# Designing a minibinder against a DUF35 domain protein

A phenylalanine sits on a loop of our target, a DUF35 domain-containing protein from Micrococcaceae, beside a patch of strands and a few acidic residues. An 86-residue minibinder is modelled across this surface. All structures and binding outcomes here are computational estimates, and none has been measured.

Target: MTSTASCTNTGIYRIIPSANGSFPLLPDSPRGSDATPLVRLSSTHLKNDPPTVDLSVALFEVSSPASKDFPGLALGQEATFDGYTIRITSICEGEVRFDLVQQPG

Starting binder: SRLEMVSFVKEMITVYKKKAEELKKTDKDKAKEVEKNVKAAEDLVKNPKNITWRKIVGVAFNIAVTVRSPTSYRMLRIAVKMLKAQ

Predicted structure:
Amino acid sequence: MTSTASCTNTGIYRIIPSANGSFPLLPDSPRGSDATPLVRLSSTHLKNDPPTVDLSVALFEVSSPASKDFPGLALGQEATFDGYTIRITSICEGEVRFDLVQQPG
Amino acid sequence: SRLEMVSFVKEMITVYKKKAEELKKTDKDKAKEVEKNVKAAEDLVKNPKNITWRKIVGVAFNIAVTVRSPTSYRMLRIAVKMLKAQ
């Protein structure tokens, strides 16, 4: 366990990039379960003050799928995509945890 | 089925090996990232008793956010549909 203030080990969802299937399963989109966005951890930057993570999101919107990057998210910061809002709750070495604070529908 | 998963992953390997060779000419860092994920895909078909759609989606996702091409998103979407269908 790290001693950093940002590595709280709290949050309902967890991503470890080296694990098999290292993306959480968010609650289904109202447009269908196969339209539910995917979130991955791109990088952690534990040496930043405060520590940050970079996330990437795959979106399955009506017109075409795409991806969106959320660089430099610190503890308590939020990312919003396709009606979902997640809040970073823990940043540890090679791991991010977050809560879902808003979902569509 | 396992045969369906192996077939899909073999197609990914073929497509993305070719893409990695093309990327070496324009963006070596992206090429290395694609090659890393092709190796992960090769490991899945080498040891197919442990293959899952969740692992396939993970590999496809990593490649899609690196390559960001219509093909990469299409293959990711297919894998997601298969994962959600089970």

Each variant mutates the binder and is compared with the current lead, initially the starting design.

## Helix 4 and the loop before it

Q: Binder Tyr73 lies against target Pro65, Ala66 and Ser67, hydrogen bonding to Ser67, while binder Arg77 rests on target Phe60. What does Y73L+R77W do?

A: Predicted binding is about the same, so the lead stays. Leu73 loses Ser67, while Trp77 adds target Ser64, Pro65 and a hydrogen bond to the Asp34 backbone. Gain and loss may cancel.

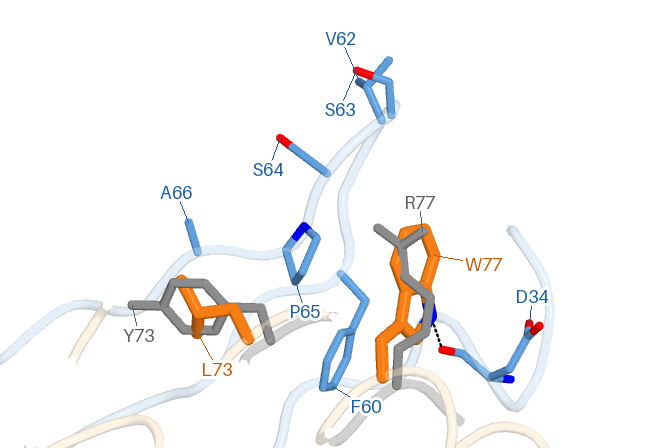
Y73L+R77W near target Asp34, Phe60 and Pro65, with old side chains gray, new ones orange and target residues blue. The close-ups each come from a single predicted structure, whose polar contacts are dashed; the text follows the consensus of the predictions, so the two can differ.

Q: What about Y73F alone, removing the hydroxyl from the ring beside target Ser67?

A: It is predicted to weaken binding. Phe73 keeps the packing but loses the hydrogen bonds to Ser67. That likely costs something, which Trp77 may have offset in the previous variant.

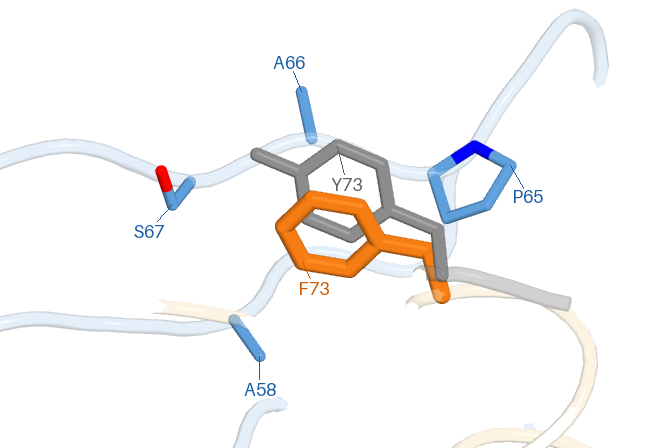
Y73F beside target Pro65, Ala66 and Ser67.

Q: Binder Lys55 touches target Asn20, and binder Arg68 hydrogen bonds to target Ser67 and forms a salt bridge with Asp69. How does K55H+R68Q fare?

A: Binding is predicted to weaken sharply. His55 still touches Asn20 and Gln68 still bonds to Ser67, but the salt bridge is gone. Lost charge is a plausible cause, though neither mutation is isolated.

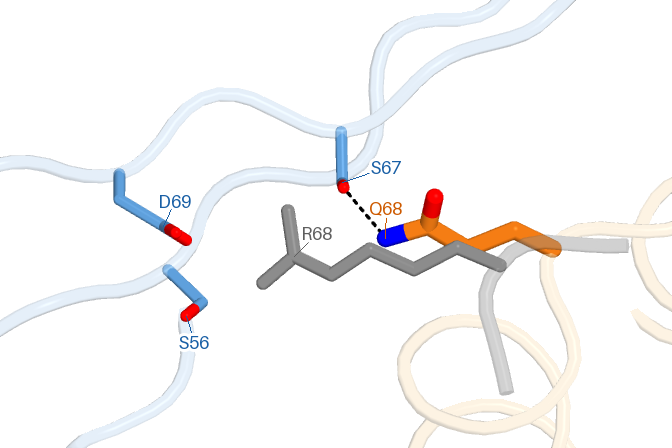
R68Q near target Ser56, Ser67 and Asp69.

## Helix 3 and its surroundings

Q: Binder Arg54 lies along target Gly21, Phe23 and Leu25, bonding to the backbone of the first two. What happens with R54Y+R68K, which also changes the partner of target Asp69?

A: The pair is predicted to strengthen binding and becomes the current lead. Tyr54 packs against Phe23 and Leu25 and keeps the Phe23 backbone bond, while Lys68 preserves both the Ser67 bond and the salt bridge. A ring may suit those nonpolar neighbours, but the credit cannot be divided.

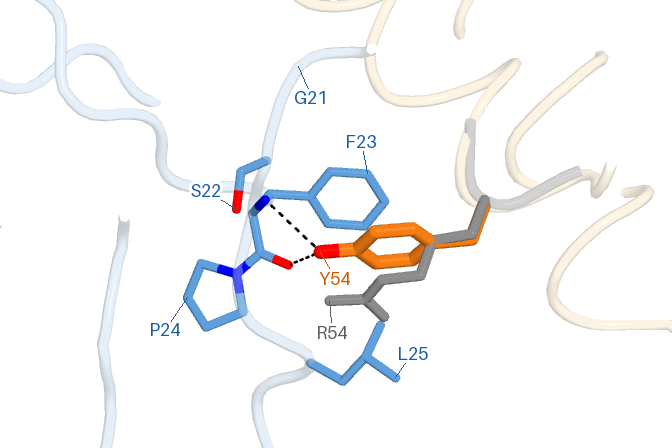
R54Y against target Gly21, Phe23 and Leu25.

Q: Binder Phe61 reaches target Phe23, Leu38, Val39, Arg40, Val57 and Ala58. What is the effect of F61Q?

A: It is predicted to weaken binding greatly, and the complex cannot be modelled with confidence. A polar amide is probably a poor match for this largely hydrophobic patch.

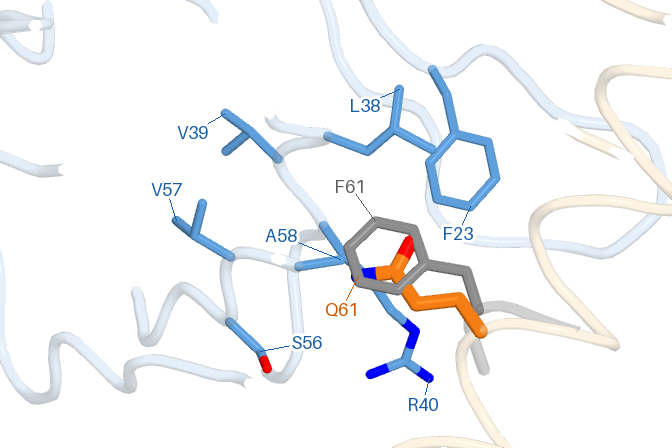
F61Q among target Phe23, Leu38 and Arg40.

Q: Over on helix 4, binder Lys81 leans on target Asp34. What does K81N change?

A: The model predicts weaker binding. Asn81 hardly reaches Asp34, and binder Lys84 loses its salt bridge to target Asp28. This acidic edge seems to prefer a long, positive side chain.

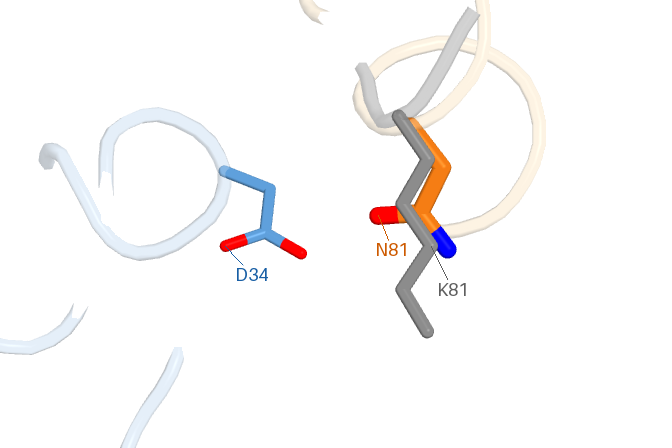
K81N beside target Asp34.

Q: Binder Gly58 only grazes target Asn20, Gly21 and Phe23, and binder Leu83 contacts Phe23. How does G58S+L83F compare?

A: Predicted binding drops steeply. Ser58 gains a hydrogen bond to the Gly21 backbone, and Phe83 meets target Leu25 instead of Phe23. Either larger side chain could be disturbing the fit.

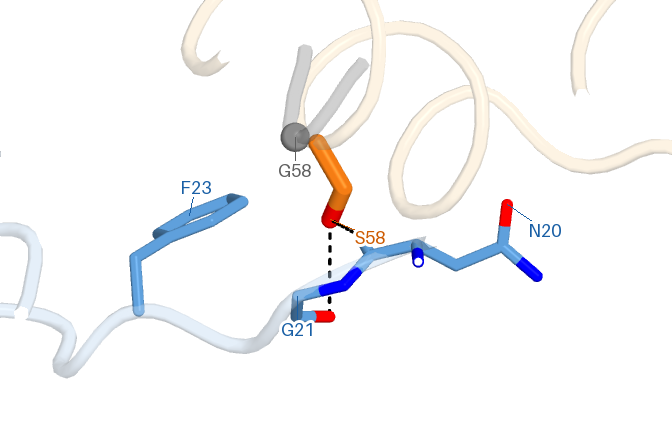
G58S near target Asn20, Gly21 and Phe23.

Q: And G58I alone, replacing the glycine that skims that same target loop?

A: This too is predicted to weaken binding severely. Ile58 packs against Phe23, but binder Lys55 and Val59 lose target Asn20, and binder Val80 loses target Asp34. Glycine probably lets the helix nestle close to the loop.

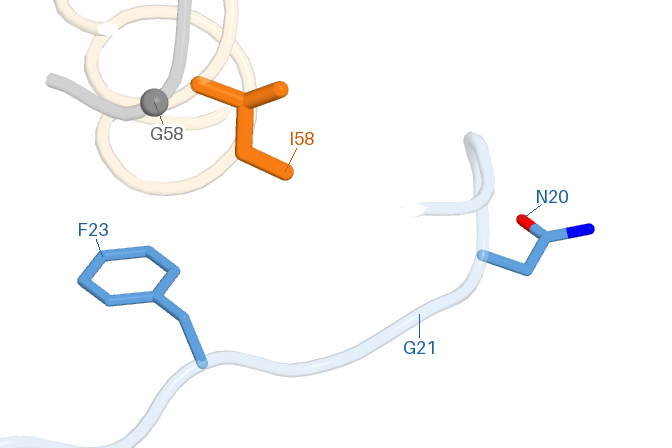
G58I facing target Asn20, Gly21 and Phe23.

Q: Binder Val65 sits against target Arg40 and Ser56. What follows from V65N?

A: A large loss of binding is predicted. Asn65 retains Arg40 and hydrogen bonds to Ser56, yet the binder's packing against target Asn20 and Val57 disappears. The new bond may not repay the cost of burying an amide.

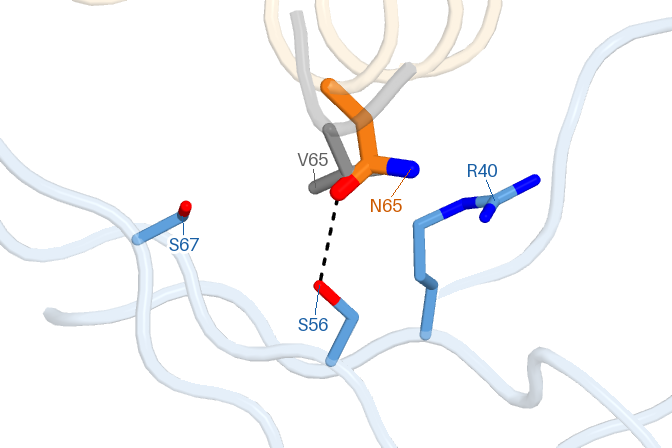
V65N beside target Arg40 and Ser56.

Q: Binder Lys68 pairs with target Ser67 and Asp69. What does K68L do?

A: It is predicted to weaken binding markedly. Leu68 makes neither polar interaction, and binder Asn62 loses its hydrogen bond to target Arg40. Together with the Gln68 variant, this suggests the position needs a positive charge.

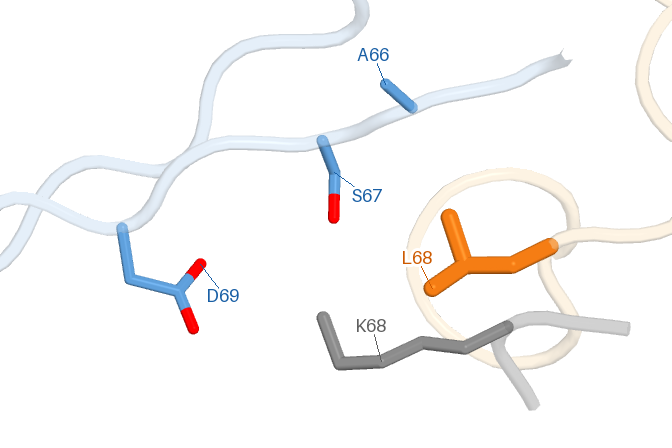
K68L near target Ala66, Ser67 and Asp69.

Q: Binder Phe61 spans target Phe23 and the strands around Leu38 and Arg40. How does F61L fare?

A: Leucine is predicted to strengthen binding, and this variant becomes the current lead. Leu61 touches just Phe23, Leu38 and Arg40, while binder Glu33 gains a salt bridge to Arg40. Unlike glutamine, leucine keeps the spot hydrophobic, and its smaller size may let the surfaces settle together.

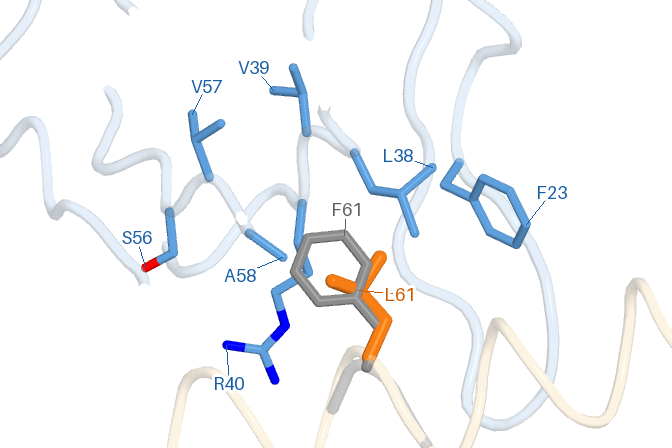
F61L among target Phe23, Leu38 and Arg40.

## Around the Asp34 and Phe60 patch and the nearby loop

Q: Binder Val80 contacts target Asp34. What does the extra carbon of V80I bring?

A: Binding is predicted to weaken. Ile80 also reaches target Leu38 and Phe60, and binder Arg77 gains a salt bridge to Asp34, although binder Lys84 loses its packing there. These contacts do not readily explain the decline.

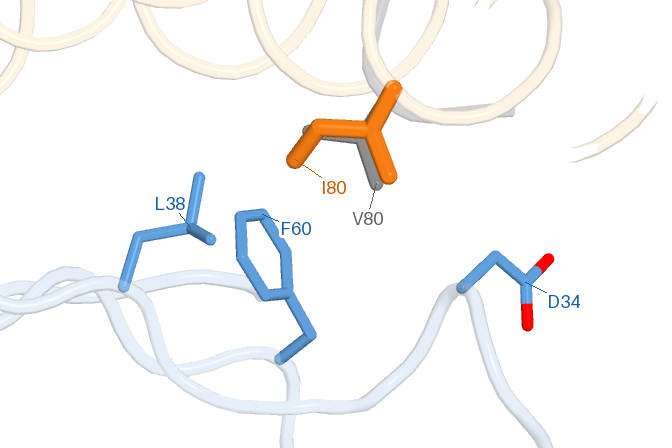
V80I beside target Asp34, Leu38 and Phe60.

Q: Binder Val57 touches target Phe23, and binder Val65 touches target Arg40 and Ser56. What about V57T+V65S?

A: The prediction is weaker binding. Thr57 keeps Phe23, but Ser65 loses Ser56, and binder Lys68 and Tyr73 each lose a contact with target Ser67. The result fits a nonpolar preference at binder position 65, though Thr57 may contribute.

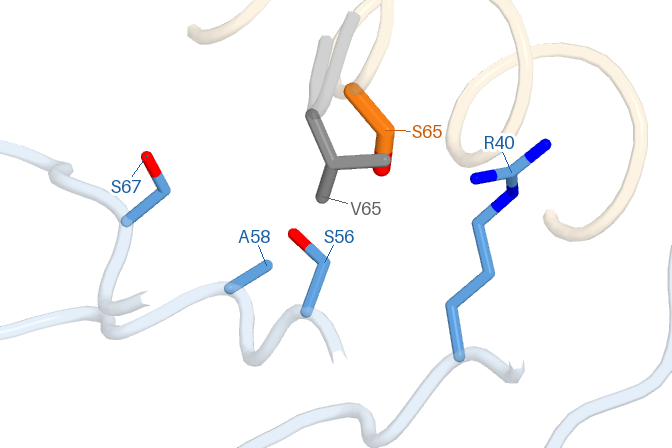
V65S near target Arg40, Ser56 and Ser67.

Q: Binder Leu44 just brushes target Asn20, while binder Lys84 forms a salt bridge with target Asp28 and lies against Ser33 and Asp34. How does L44Y+K84E do?

A: Together they are predicted to weaken binding. Tyr44 packs against Asn20 and Glu84 hydrogen bonds to Ser33, but the salt bridge is lost. An acid near two aspartates is the likelier culprit, though it is not tested alone.

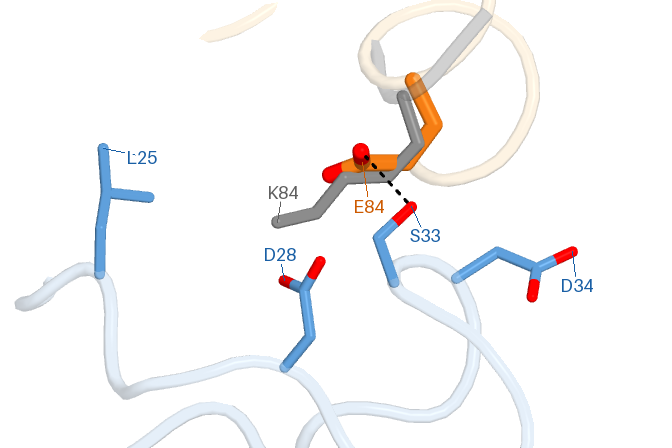
K84E near target Asp28, Ser33 and Asp34.

Q: Binder Leu76 rests on target Phe60. What happens with L76F?

A: Predicted binding falls a long way, and no reliable arrangement of the complex emerges. The ring may be too bulky for the space.

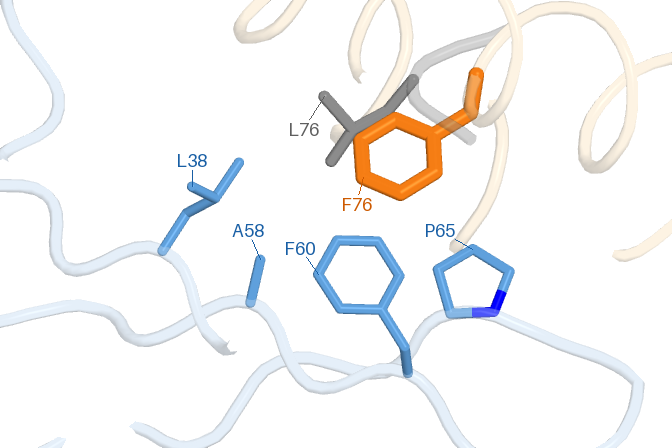
L76F near target Leu38, Phe60 and Pro65.

Q: Binder Asn62 hydrogen bonds to target Arg40 and the Ser18 backbone, and binder Lys84 pairs with target Asp28. What does N62Q+K84H do?

A: It is predicted to weaken binding greatly, with the binder's placement left uncertain. A longer amide could miss its partners, and a mostly neutral histidine could forfeit the salt bridge, but the effects cannot be separated.

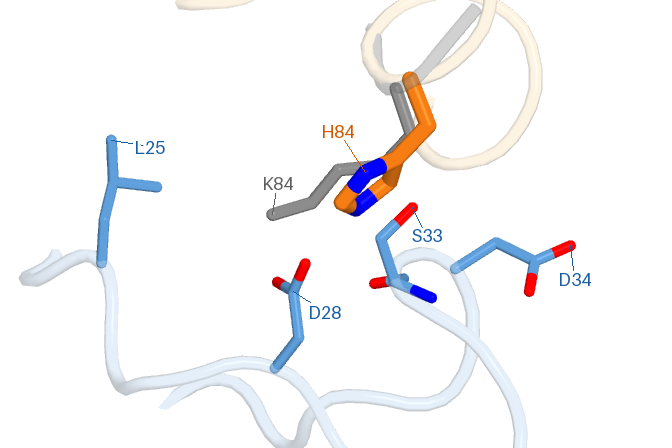
K84H, overlaid on the lead's pose, near target Asp28, Ser33 and Asp34.

Q: Binder Arg77 lies on target Phe60. How does R77Y compare?

A: Predicted binding is essentially unchanged, and the lead stays. Tyr77 keeps Phe60 and hydrogen bonds to target Asp34, while binder Lys81 loses its contact there, perhaps an even trade.

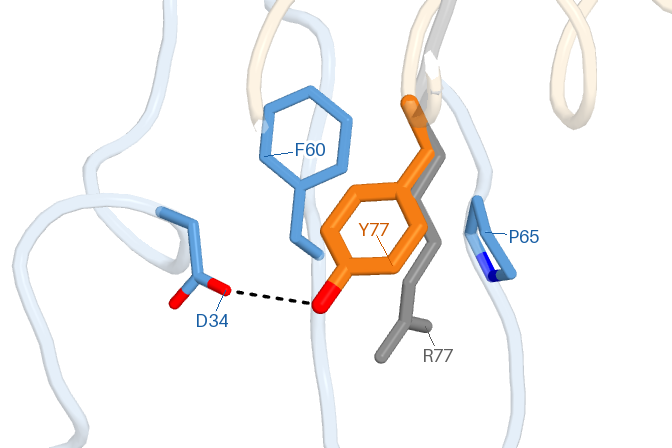
R77Y beside target Asp34, Phe60 and Pro65.

## The whole interface

The best design carries R54Y+F61L+R68K. Its interface is modelled with confidence, and it is predicted to bind far more strongly than the starting design.

Final binder: SRLEMVSFVKEMITVYKKKAEELKKTDKDKAKEVEKNVKAAEDLVKNPKNITWYKIVGVALNIAVTVKSPTSYRMLRIAVKMLKAQ

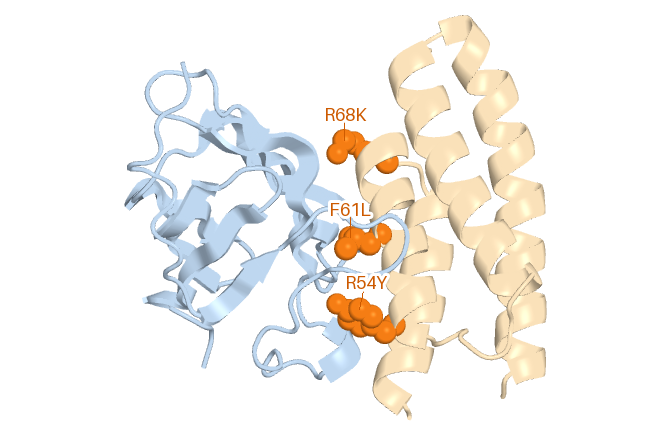
The final complex, with the target pale blue, the binder pale orange and side chains that differ from the start as orange spheres.

The predictions favor a snug hydrophobic centre around target Phe23 and Leu38, with leucine at binder position 61 and glycine at 58. Binder Tyr54 covers target Phe23 and Leu25, although its benefit is seen only together with Lys68. Valine suits binder positions 65 and 80, and leucine suits 76, against target Phe60.

Around that centre, they favor positive binder residues facing target acids: Lys68 at Asp69, Lys81 at Asp34 and Lys84 at Asp28. Binder Tyr73 supplies hydrogen bonds to target Ser67, binder Glu33 and Asn62 engage target Arg40, and binder position 77 appears to tolerate aromatic rings.

They disfavor polar side chains at binder positions 61 and 65, extra bulk at 58, 76 and 80, and loss of the positive charges. Added contacts alone are a poor guide, since several variants gain them and are still predicted to bind more weakly.